Scientist: The target is a carrier domain-containing protein from Chitinophaga, possibly just one domain of it, and the binder is a nanobody.

The target sequence is: MIDTQKFLQEFKEQYVDGEATGMTMDSEFKKFPSWDSLTAISLLAEIKYRYNVDIEEDELNGCSRVADVYHLIEKKIAHA

The starting nanobody is: QVQLQESGGGLVQAGGSLRLSCTVSGRLLVLSALGWFRQAAGKGREFVAAMYPELGTTYHTDSVKGRFTISKDSAKNTMYLQMNSLKPEDTAVYYCAHKRSALSYLDLVNADNWGQGTQVTVSS

The two are predicted to dock like this:
């Protein structure tokens, strides 16, 4: 079980400093200023590094809120 | 905001050694790249070495291979450049550089952050 507060902080760290300050688990992460394809690739690499979970870009594209990504990770850990 | 601070430069005789340090304030991501560039008087900035500190992979320009080694303390956000067998042509201001997310270490030419530089002077 991944700590929600730790996950949120790790998610925010993918963004340029100060551009994710108000982010919560309910935030639409793709609407924050520094979201682009490089941010997406960096996030997926970080998830693999930290949780040993492979998320495809089309799966990430299906997420809108930070919590959606959290639940996707938890689902993949459960089915591993 | 990532900030970089170099130290360890100085005057050294040819054949000598120096170790440069770059203290990084802030978090490094798995795709973050760090590197060293140098600029001799009247010349452009030249790539020396790079690494992905979280992955441990390193790269060196051909002219420094076997003499310079880039590394990082795994417990600290400090990058090093160990410079051995120094030559007068190594004389330059050395800069550390940081790219938040890099698909190639070559992206460091457009680094997000640069240090202020440290002078290395190699006398013959």
């Amino acid at each position: 079980m991944i700590d929600t507060q730790k996950f949120l902080q790790e998610f925010k760290e993918q963004y340029v400093d100060g551009e994710a300050t108000g982010m919560t688990m309910d935030s639409e992460f793709k609407k924050f200023p520094s979201w682009d394809s490089l941010t997406a690739i960096s996030l997926l690499a970080e998830i693999k590094y930290r949780y040993n979970v492979d998320i495809e870009e089309d799966e990430l594209n299906g997420c809108s809120r930070v919590a959606d990504v959290y639940h996707l990770i938890e689902k993949k850990i459960a089915h591993a | 905001q990532v900030q970089l601070q170099e130290s360890g430069g100085g005057l050294v005789q040819a054949g000598g050694s120096l170790r440069l340090s770059c203290t990084v304030s802030g978090r490094l991501l798995v795709l973050s790249a760090l590197g060293w560039f140098r600029q001799a008087a009247g010349k452009g900035r030249e790539f020396v070495a790079a690494m992905y500190p979280e992955l441990g992979t390193t790269y060196h320009t051909d002219s420094v291979k076997g003499r310079f080694t880039i590394s990082k303390d795994s417990a600290k956000n400090t990058m090093y450049l160990q410079m051995n067998s120094l030559k007068p042509e190594d004389t330059a201001v050395y800069y550390c550089a940081h790219k938040r997310s890099a698909l190639s270490y070559l992206d460091l030419v457009n680094a997000d952050n640069w240090g202020q530089g440290t002078q290395v002077t190699v006398s013959s």

Where does the nanobody sit?

Colleague: On a mostly helical surface. One part comprises the target's Glu13 and Gln14 and the loop from Tyr15 to Asp17. The other runs from Leu38 through Thr39, Ile41, Ser42, Ala45 and Glu46 to Tyr49 and Arg50. Numbering is sequential along each chain, with no antibody scheme. All structures and binding effects here are computed rather than measured.

Scientist: Take the starting nanobody as the template, meaning the best design so far. What does isoleucine in place of Leu29, in CDR1, do?

Colleague: It is expected to help, and this design becomes the template. Both side chains rest against the target's Glu13 and Gln14. Meanwhile, the binder's Arg27 loses its salt bridge to Glu46 and its Arg100 leaves Tyr15, so the contacts don't explain the gain.

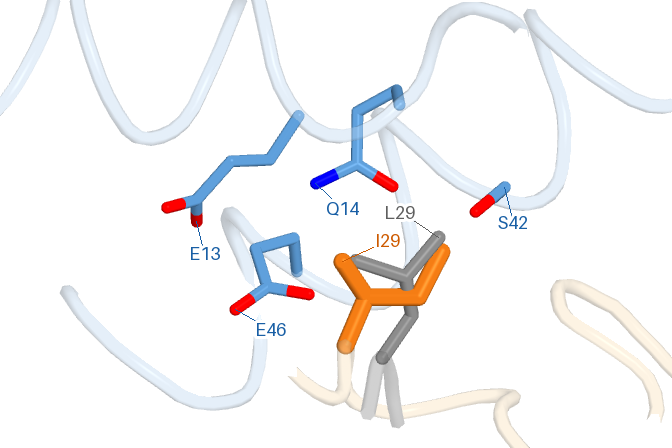
Isoleucine in place of Leu29 near Glu13, Gln14, Ser42 and Glu46, with the old side chain gray, the new one orange and target residues blue. Throughout, dashed lines are the polar contacts of just the one model drawn; some don't hold up in repeat predictions, and the text doesn't count them.

Scientist: What about tryptophan in place of Arg100, in CDR3?

Colleague: That is expected to hurt badly. Arginine hydrogen-bonds to the backbone of the target's Gln14 and lies against Val16, whereas with tryptophan the nanobody has no reliable predicted placement. A rigid ring probably cannot reproduce arginine's long, flexible reach to backbone oxygens.

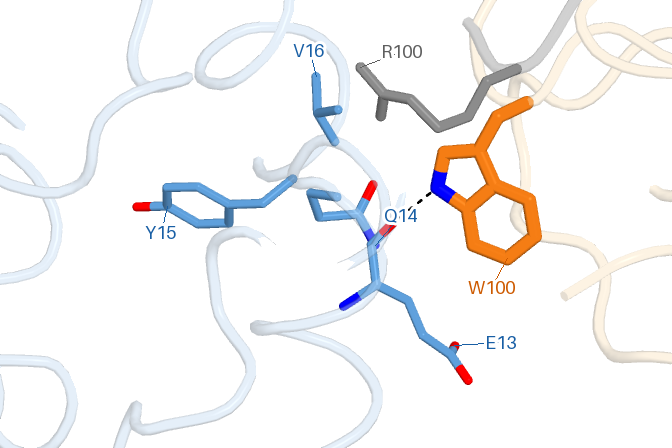
Tryptophan in place of Arg100, with the target's Glu13, Gln14, Tyr15 and Val16.

Scientist: And next door, lysine in place of Ser101?

Colleague: It is expected to help greatly, and is carried forward. In the template, serine only contacts the target's Leu38. Lysine lies along Gln14, Leu38 and Ser42, and hydrogen-bonds to Thr39 and the Gln14 backbone. Its length seems to let it join the two parts of the site. The binder's Arg100 adjusts, giving up Gln14 and Val16 and bonding to the Glu13 backbone.

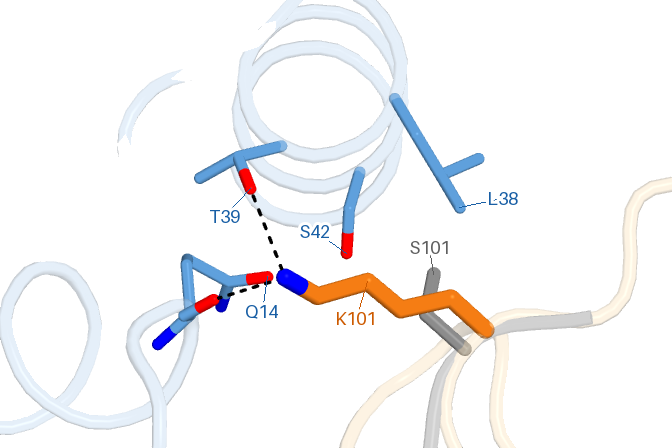
Lysine in place of Ser101, with the target's Gln14, Leu38, Thr39 and Ser42.

Scientist: Suppose we combine lysine in place of Arg27 and leucine in place of Ile29, both in CDR1, with lysine in place of Glu54 in CDR2.

Colleague: Together they are expected to help, so all three enter the template. Lys27 keeps the salt bridge to the target's Glu13, and Leu29 touches Glu13 as isoleucine does. Position 54 changes partners: glutamate pairs with the target's Arg50 and makes a backbone hydrogen bond with Tyr49, while lysine pairs with Glu46 and leans on Tyr49, despite Arg50's like charge nearby. The binder's Leu31 also picks up Ile41. No single replacement can take the credit.

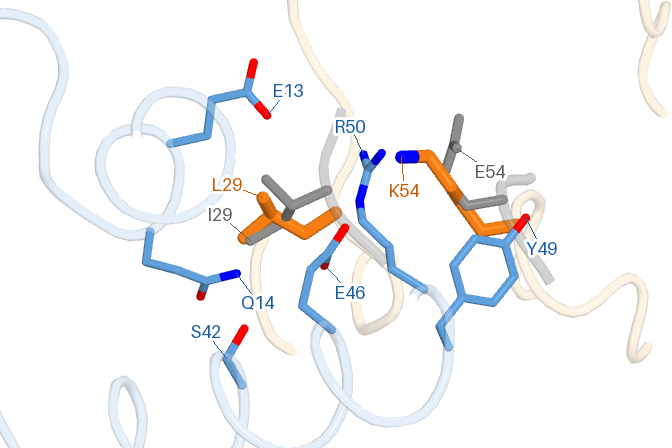
Leucine in place of Ile29 and lysine in place of Glu54, with the target's Glu13, Gln14, Ser42, Glu46, Tyr49 and Arg50.

Scientist: How does glycine in place of Leu29 fare?

Colleague: Expect it to hurt considerably. Leucine sits against the target's Glu13, and glycine makes no lasting contact. Removing the side chain probably leaves a gap, and may also loosen CDR1.

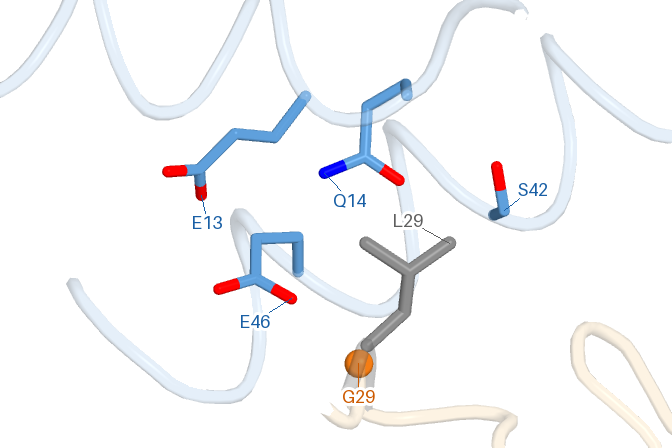
Glycine in place of Leu29, with the target's Glu13, Gln14, Ser42 and Glu46.

Scientist: Staying in CDR1, what about methionine in place of Val30?

Colleague: This is expected to hurt a great deal. Both residues fit against the target's Ala45, Glu46 and Tyr49, with a backbone hydrogen bond to Glu46. The visible loss is next door, where the binder's Leu31 leaves Ala45. The longer chain may nudge the loop, though the contacts hardly account for so large an effect.

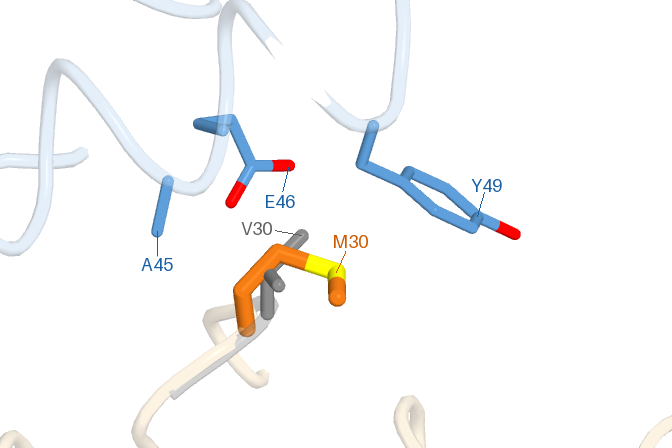
Methionine in place of Val30, with the target's Ala45, Glu46 and Tyr49.

Scientist: And tyrosine in place of Val30?

Colleague: The prediction is that it hurts severely. Tyrosine retains valine's contacts with the target's Glu46 and Tyr49, backbone bond included, but not with Ala45. The binder's Lys54 also loses both Glu46 and Tyr49. I infer that the ring crowds a spot suited to a compact side chain.

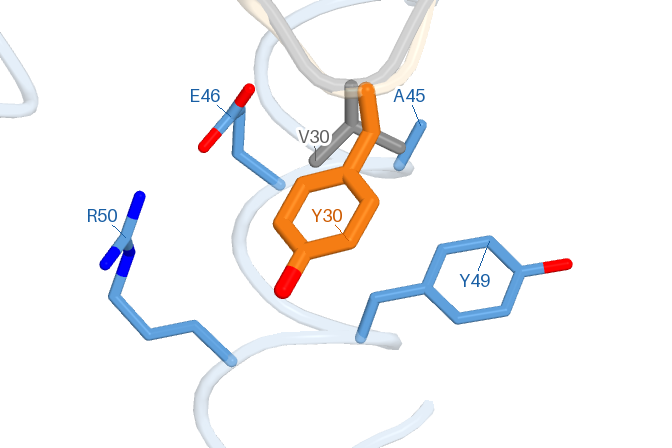
Tyrosine in place of Val30, with the target's Ala45, Glu46, Tyr49 and Arg50.

Scientist: One residue along, what happens with asparagine in place of Leu31?

Colleague: It is expected to hurt sharply. Leucine covers the target's Ile41, Ser42 and Ala45, and with asparagine no dependable complex emerges. That patch is largely nonpolar, so an amide would probably shed water there without finding enough hydrogen-bond partners.

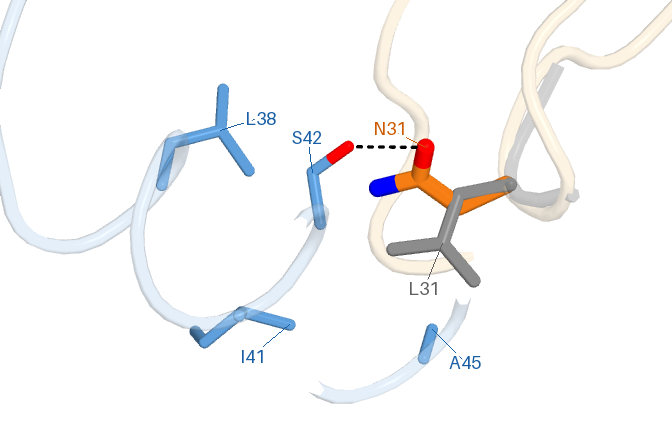
Asparagine in place of Leu31, with the target's Leu38, Ile41, Ser42 and Ala45.

Scientist: Consider glycine in place of Leu29, arginine in place of Tyr52 in CDR2, and arginine in place of Lys101.

Colleague: The combination is expected to hurt heavily. In the template, Leu29 touches the target's Glu13, Lys101 bonds to Gln14 and Thr39, and Tyr52 has no consistent partner. Afterward, the binding position is uncertain. Glycine is very costly alone, so this says little about either arginine.

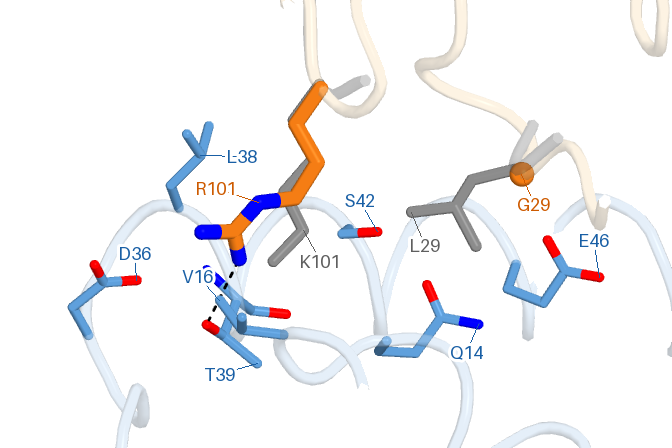
Arginine in place of Lys101 and glycine in place of Leu29, with the target's Gln14, Val16, Asp36, Leu38, Thr39, Ser42 and Glu46.

Scientist: What does tryptophan in place of Leu55 do in CDR2?

Colleague: It is expected to hurt. Leucine only grazes the target's Tyr49, while tryptophan settles against it, but the neighboring Lys54 of the binder loses its salt bridge to Glu46. The added aromatic contact apparently fails to repay that disturbance.

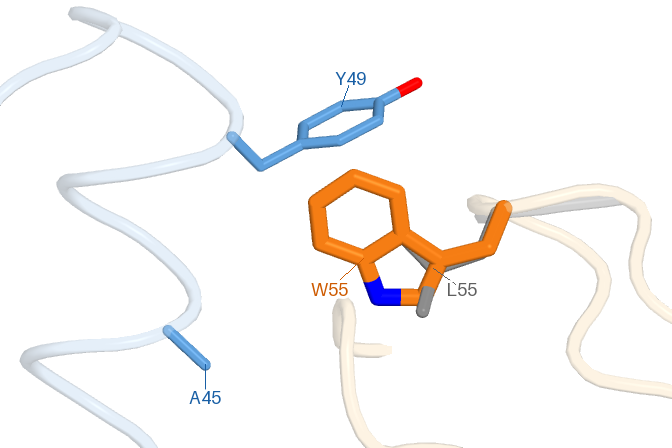
Tryptophan in place of Leu55, with the target's Ala45 and Tyr49.

Scientist: Back in CDR1, how about phenylalanine in place of Leu29?

Colleague: That design is expected to hurt binding substantially. The ring keeps leucine's contact with the target's Glu13 and adds Glu46, while the binder's Lys27 ends up near the like-charged Arg50. Perhaps the bulk shifts the loop. Taken with glycine, this suggests that position 29 needs a medium-sized aliphatic side chain.

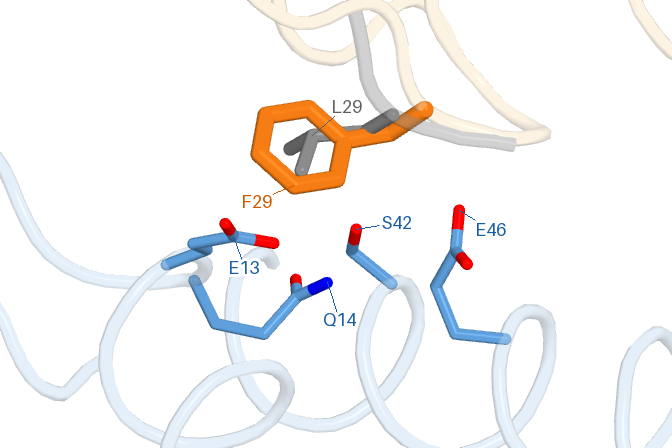
Phenylalanine in place of Leu29, with the target's Glu13, Gln14, Ser42 and Glu46.

Scientist: What about arginine in place of Lys27, glutamate in place of Lys54 and asparagine in place of Lys101?

Colleague: Together, they are expected to hurt badly. The template's lysines provide salt bridges to the target's Glu13 and Glu46 and hydrogen bonds to Gln14 and Thr39, and the new design has no trustworthy placement. Arg27 and Glu54 both appear in earlier templates, which casts suspicion on asparagine's short reach, but that replacement isn't isolated.

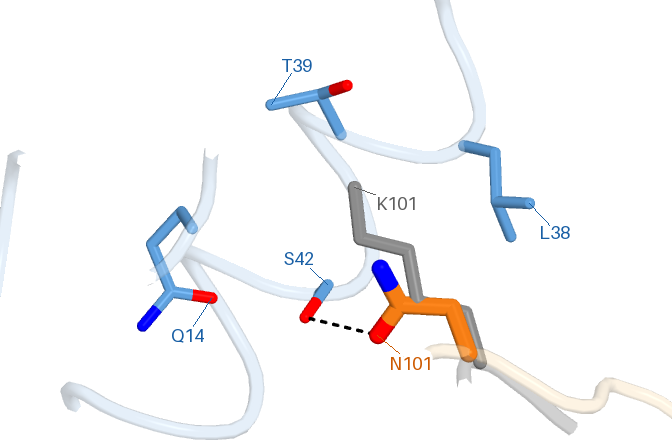
Asparagine in place of Lys101, with the target's Gln14, Leu38, Thr39 and Ser42.

Scientist: And isoleucine in place of Leu29, arginine in place of Lys54 and serine in place of Arg100?

Colleague: This set is expected to hurt. Ile29 still meets the target's Glu13. Arg54 preserves lysine's contacts and adds a backbone hydrogen bond with Tyr49. But Arg100 in the template bonds to the backbone of Glu13, Gln14 and Tyr15, where serine holds on to nothing. That loss is the likeliest cause, though the three effects can't be separated.

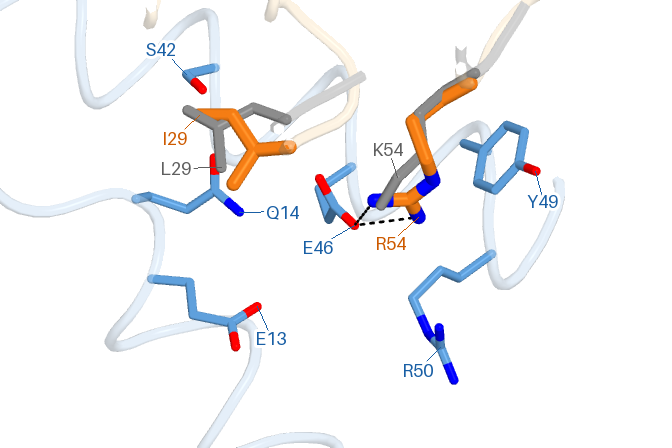
Arginine in place of Lys54 and isoleucine in place of Leu29, with the target's Glu13, Gln14, Ser42, Glu46, Tyr49 and Arg50.

Scientist: Further along CDR3, what does histidine in place of Leu103 do?

Colleague: Expect that to hurt. Leucine nestles against the target's Leu38, whereas histidine merely brushes Leu38 and Ile41. A flat, polar ring is probably a poorer match for these aliphatic side chains.

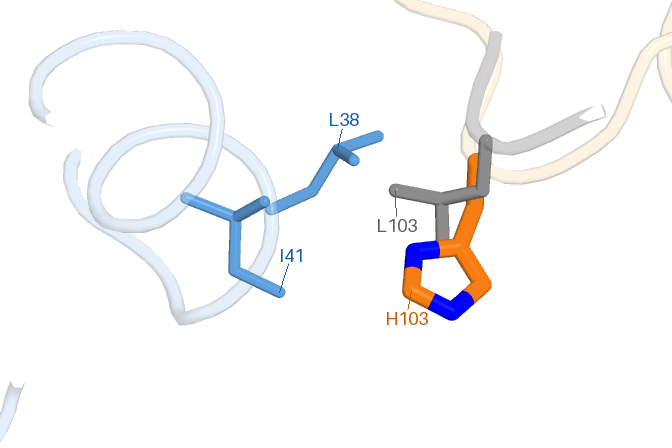
Histidine in place of Leu103, with the target's Leu38 and Ile41.

Scientist: Now take arginine in place of Lys27, glycine in place of Leu29 and arginine in place of Lys101.

Colleague: They are expected to hurt greatly. The template uses these positions to hold the target's Glu13, Gln14, Leu38, Thr39 and Ser42, and the new complex is too uncertain to read contacts from. Glycine could again be sufficient cause, so whether arginine can serve at 101 stays open.

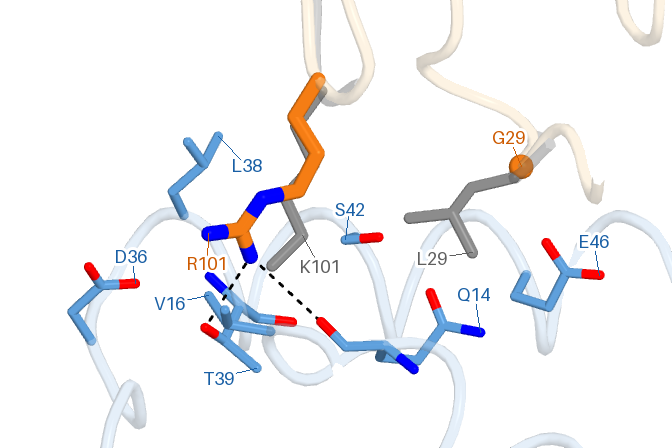
Arginine in place of Lys101 and glycine in place of Leu29, with the target's Gln14, Val16, Asp36, Leu38, Thr39, Ser42 and Glu46.

Scientist: How does lysine in place of Val30 fare?

Colleague: It is expected to hurt severely. Valine tucks against the target's Ala45, Glu46 and Tyr49, while lysine leaves the nanobody without a convincing placement, even with an acidic partner close by. As with methionine and tyrosine, the side chain may simply be too large, and burying a charge could add to the cost.

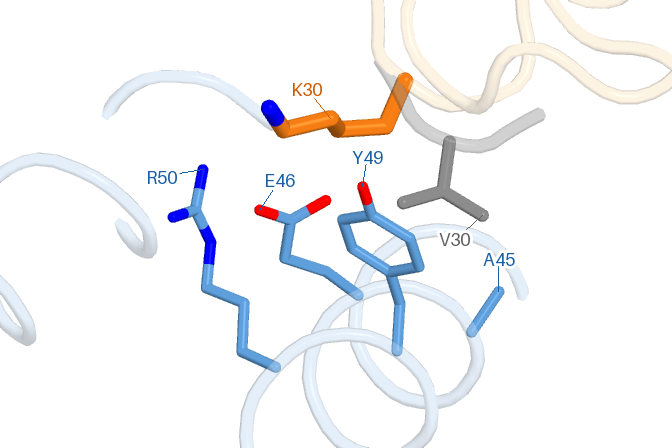
Lysine in place of Val30, with the target's Ala45, Glu46, Tyr49 and Arg50.

Scientist: And phenylalanine in place of Leu103?

Colleague: That is expected to hurt. The contact moves from the target's Leu38 to Ile41, and the binder's framework residue Gln1 loses its backbone hydrogen bond with Asp17. Since both rings fall short of leucine, shape probably matters here as well as hydrophobicity.

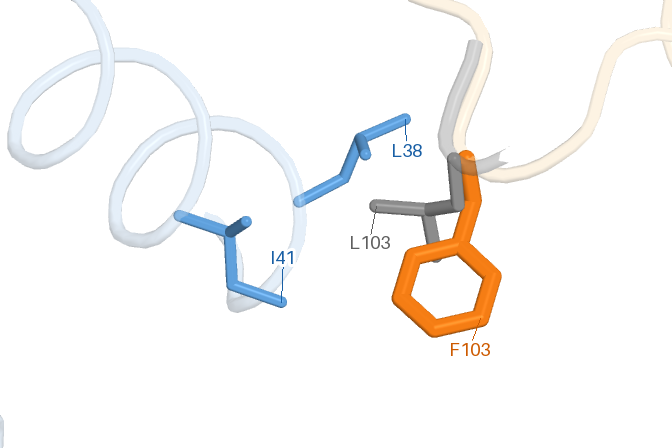
Phenylalanine in place of Leu103, with the target's Leu38 and Ile41.

Scientist: Which design comes out best overall?

Colleague: The template with lysine in place of Arg27, Glu54 and Ser101, and leucine back at 29. It is predicted to bind far better than the start, with a confidently modelled interface.

Its sequence is: QVQLQESGGGLVQAGGSLRLSCTVSGKLLVLSALGWFRQAAGKGREFVAAMYPKLGTTYHTDSVKGRFTISKDSAKNTMYLQMNSLKPEDTAVYYCAHKRKALSYLDLVNADNWGQGTQVTVSS

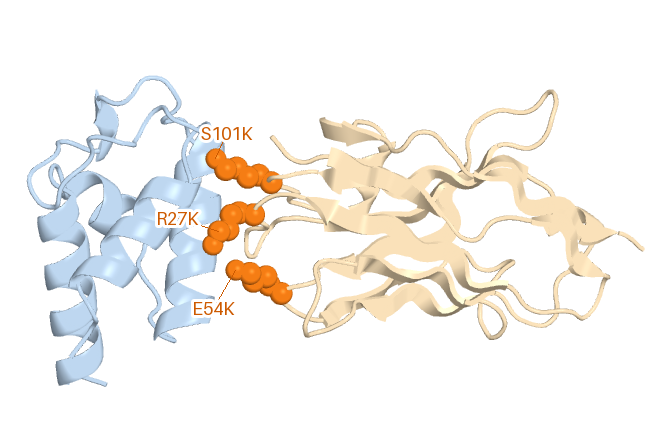
The whole final complex, with the target pale blue, the binder pale orange and side chains that differ from the start as orange spheres.

Scientist: So what does this target want from a binder?

Colleague: The predictions favor long, positively charged hydrogen-bond donors in CDR3: Arg100 for the target's backbone from Glu13 to Tyr15, and Lys101, the clearest single gain, for Gln14 and Thr39. Lysines at 27 and 54 pair with the target's Glu13 and Glu46, though their benefit appears only in combination.

They also favor well-fitted aliphatic side chains on the binder: leucine or isoleucine at 29 against Glu13, compact valine at 30 against Ala45, Glu46 and Tyr49, leucine at 31 over Ile41, Ser42 and Ala45, and leucine at 103 against Leu38. They argue against glycine at 29, larger residues at 30, a polar amide at 31, and aromatic rings at 29, 55, 100 or 103. An extra contact counts for little when it seems to unsettle those around it.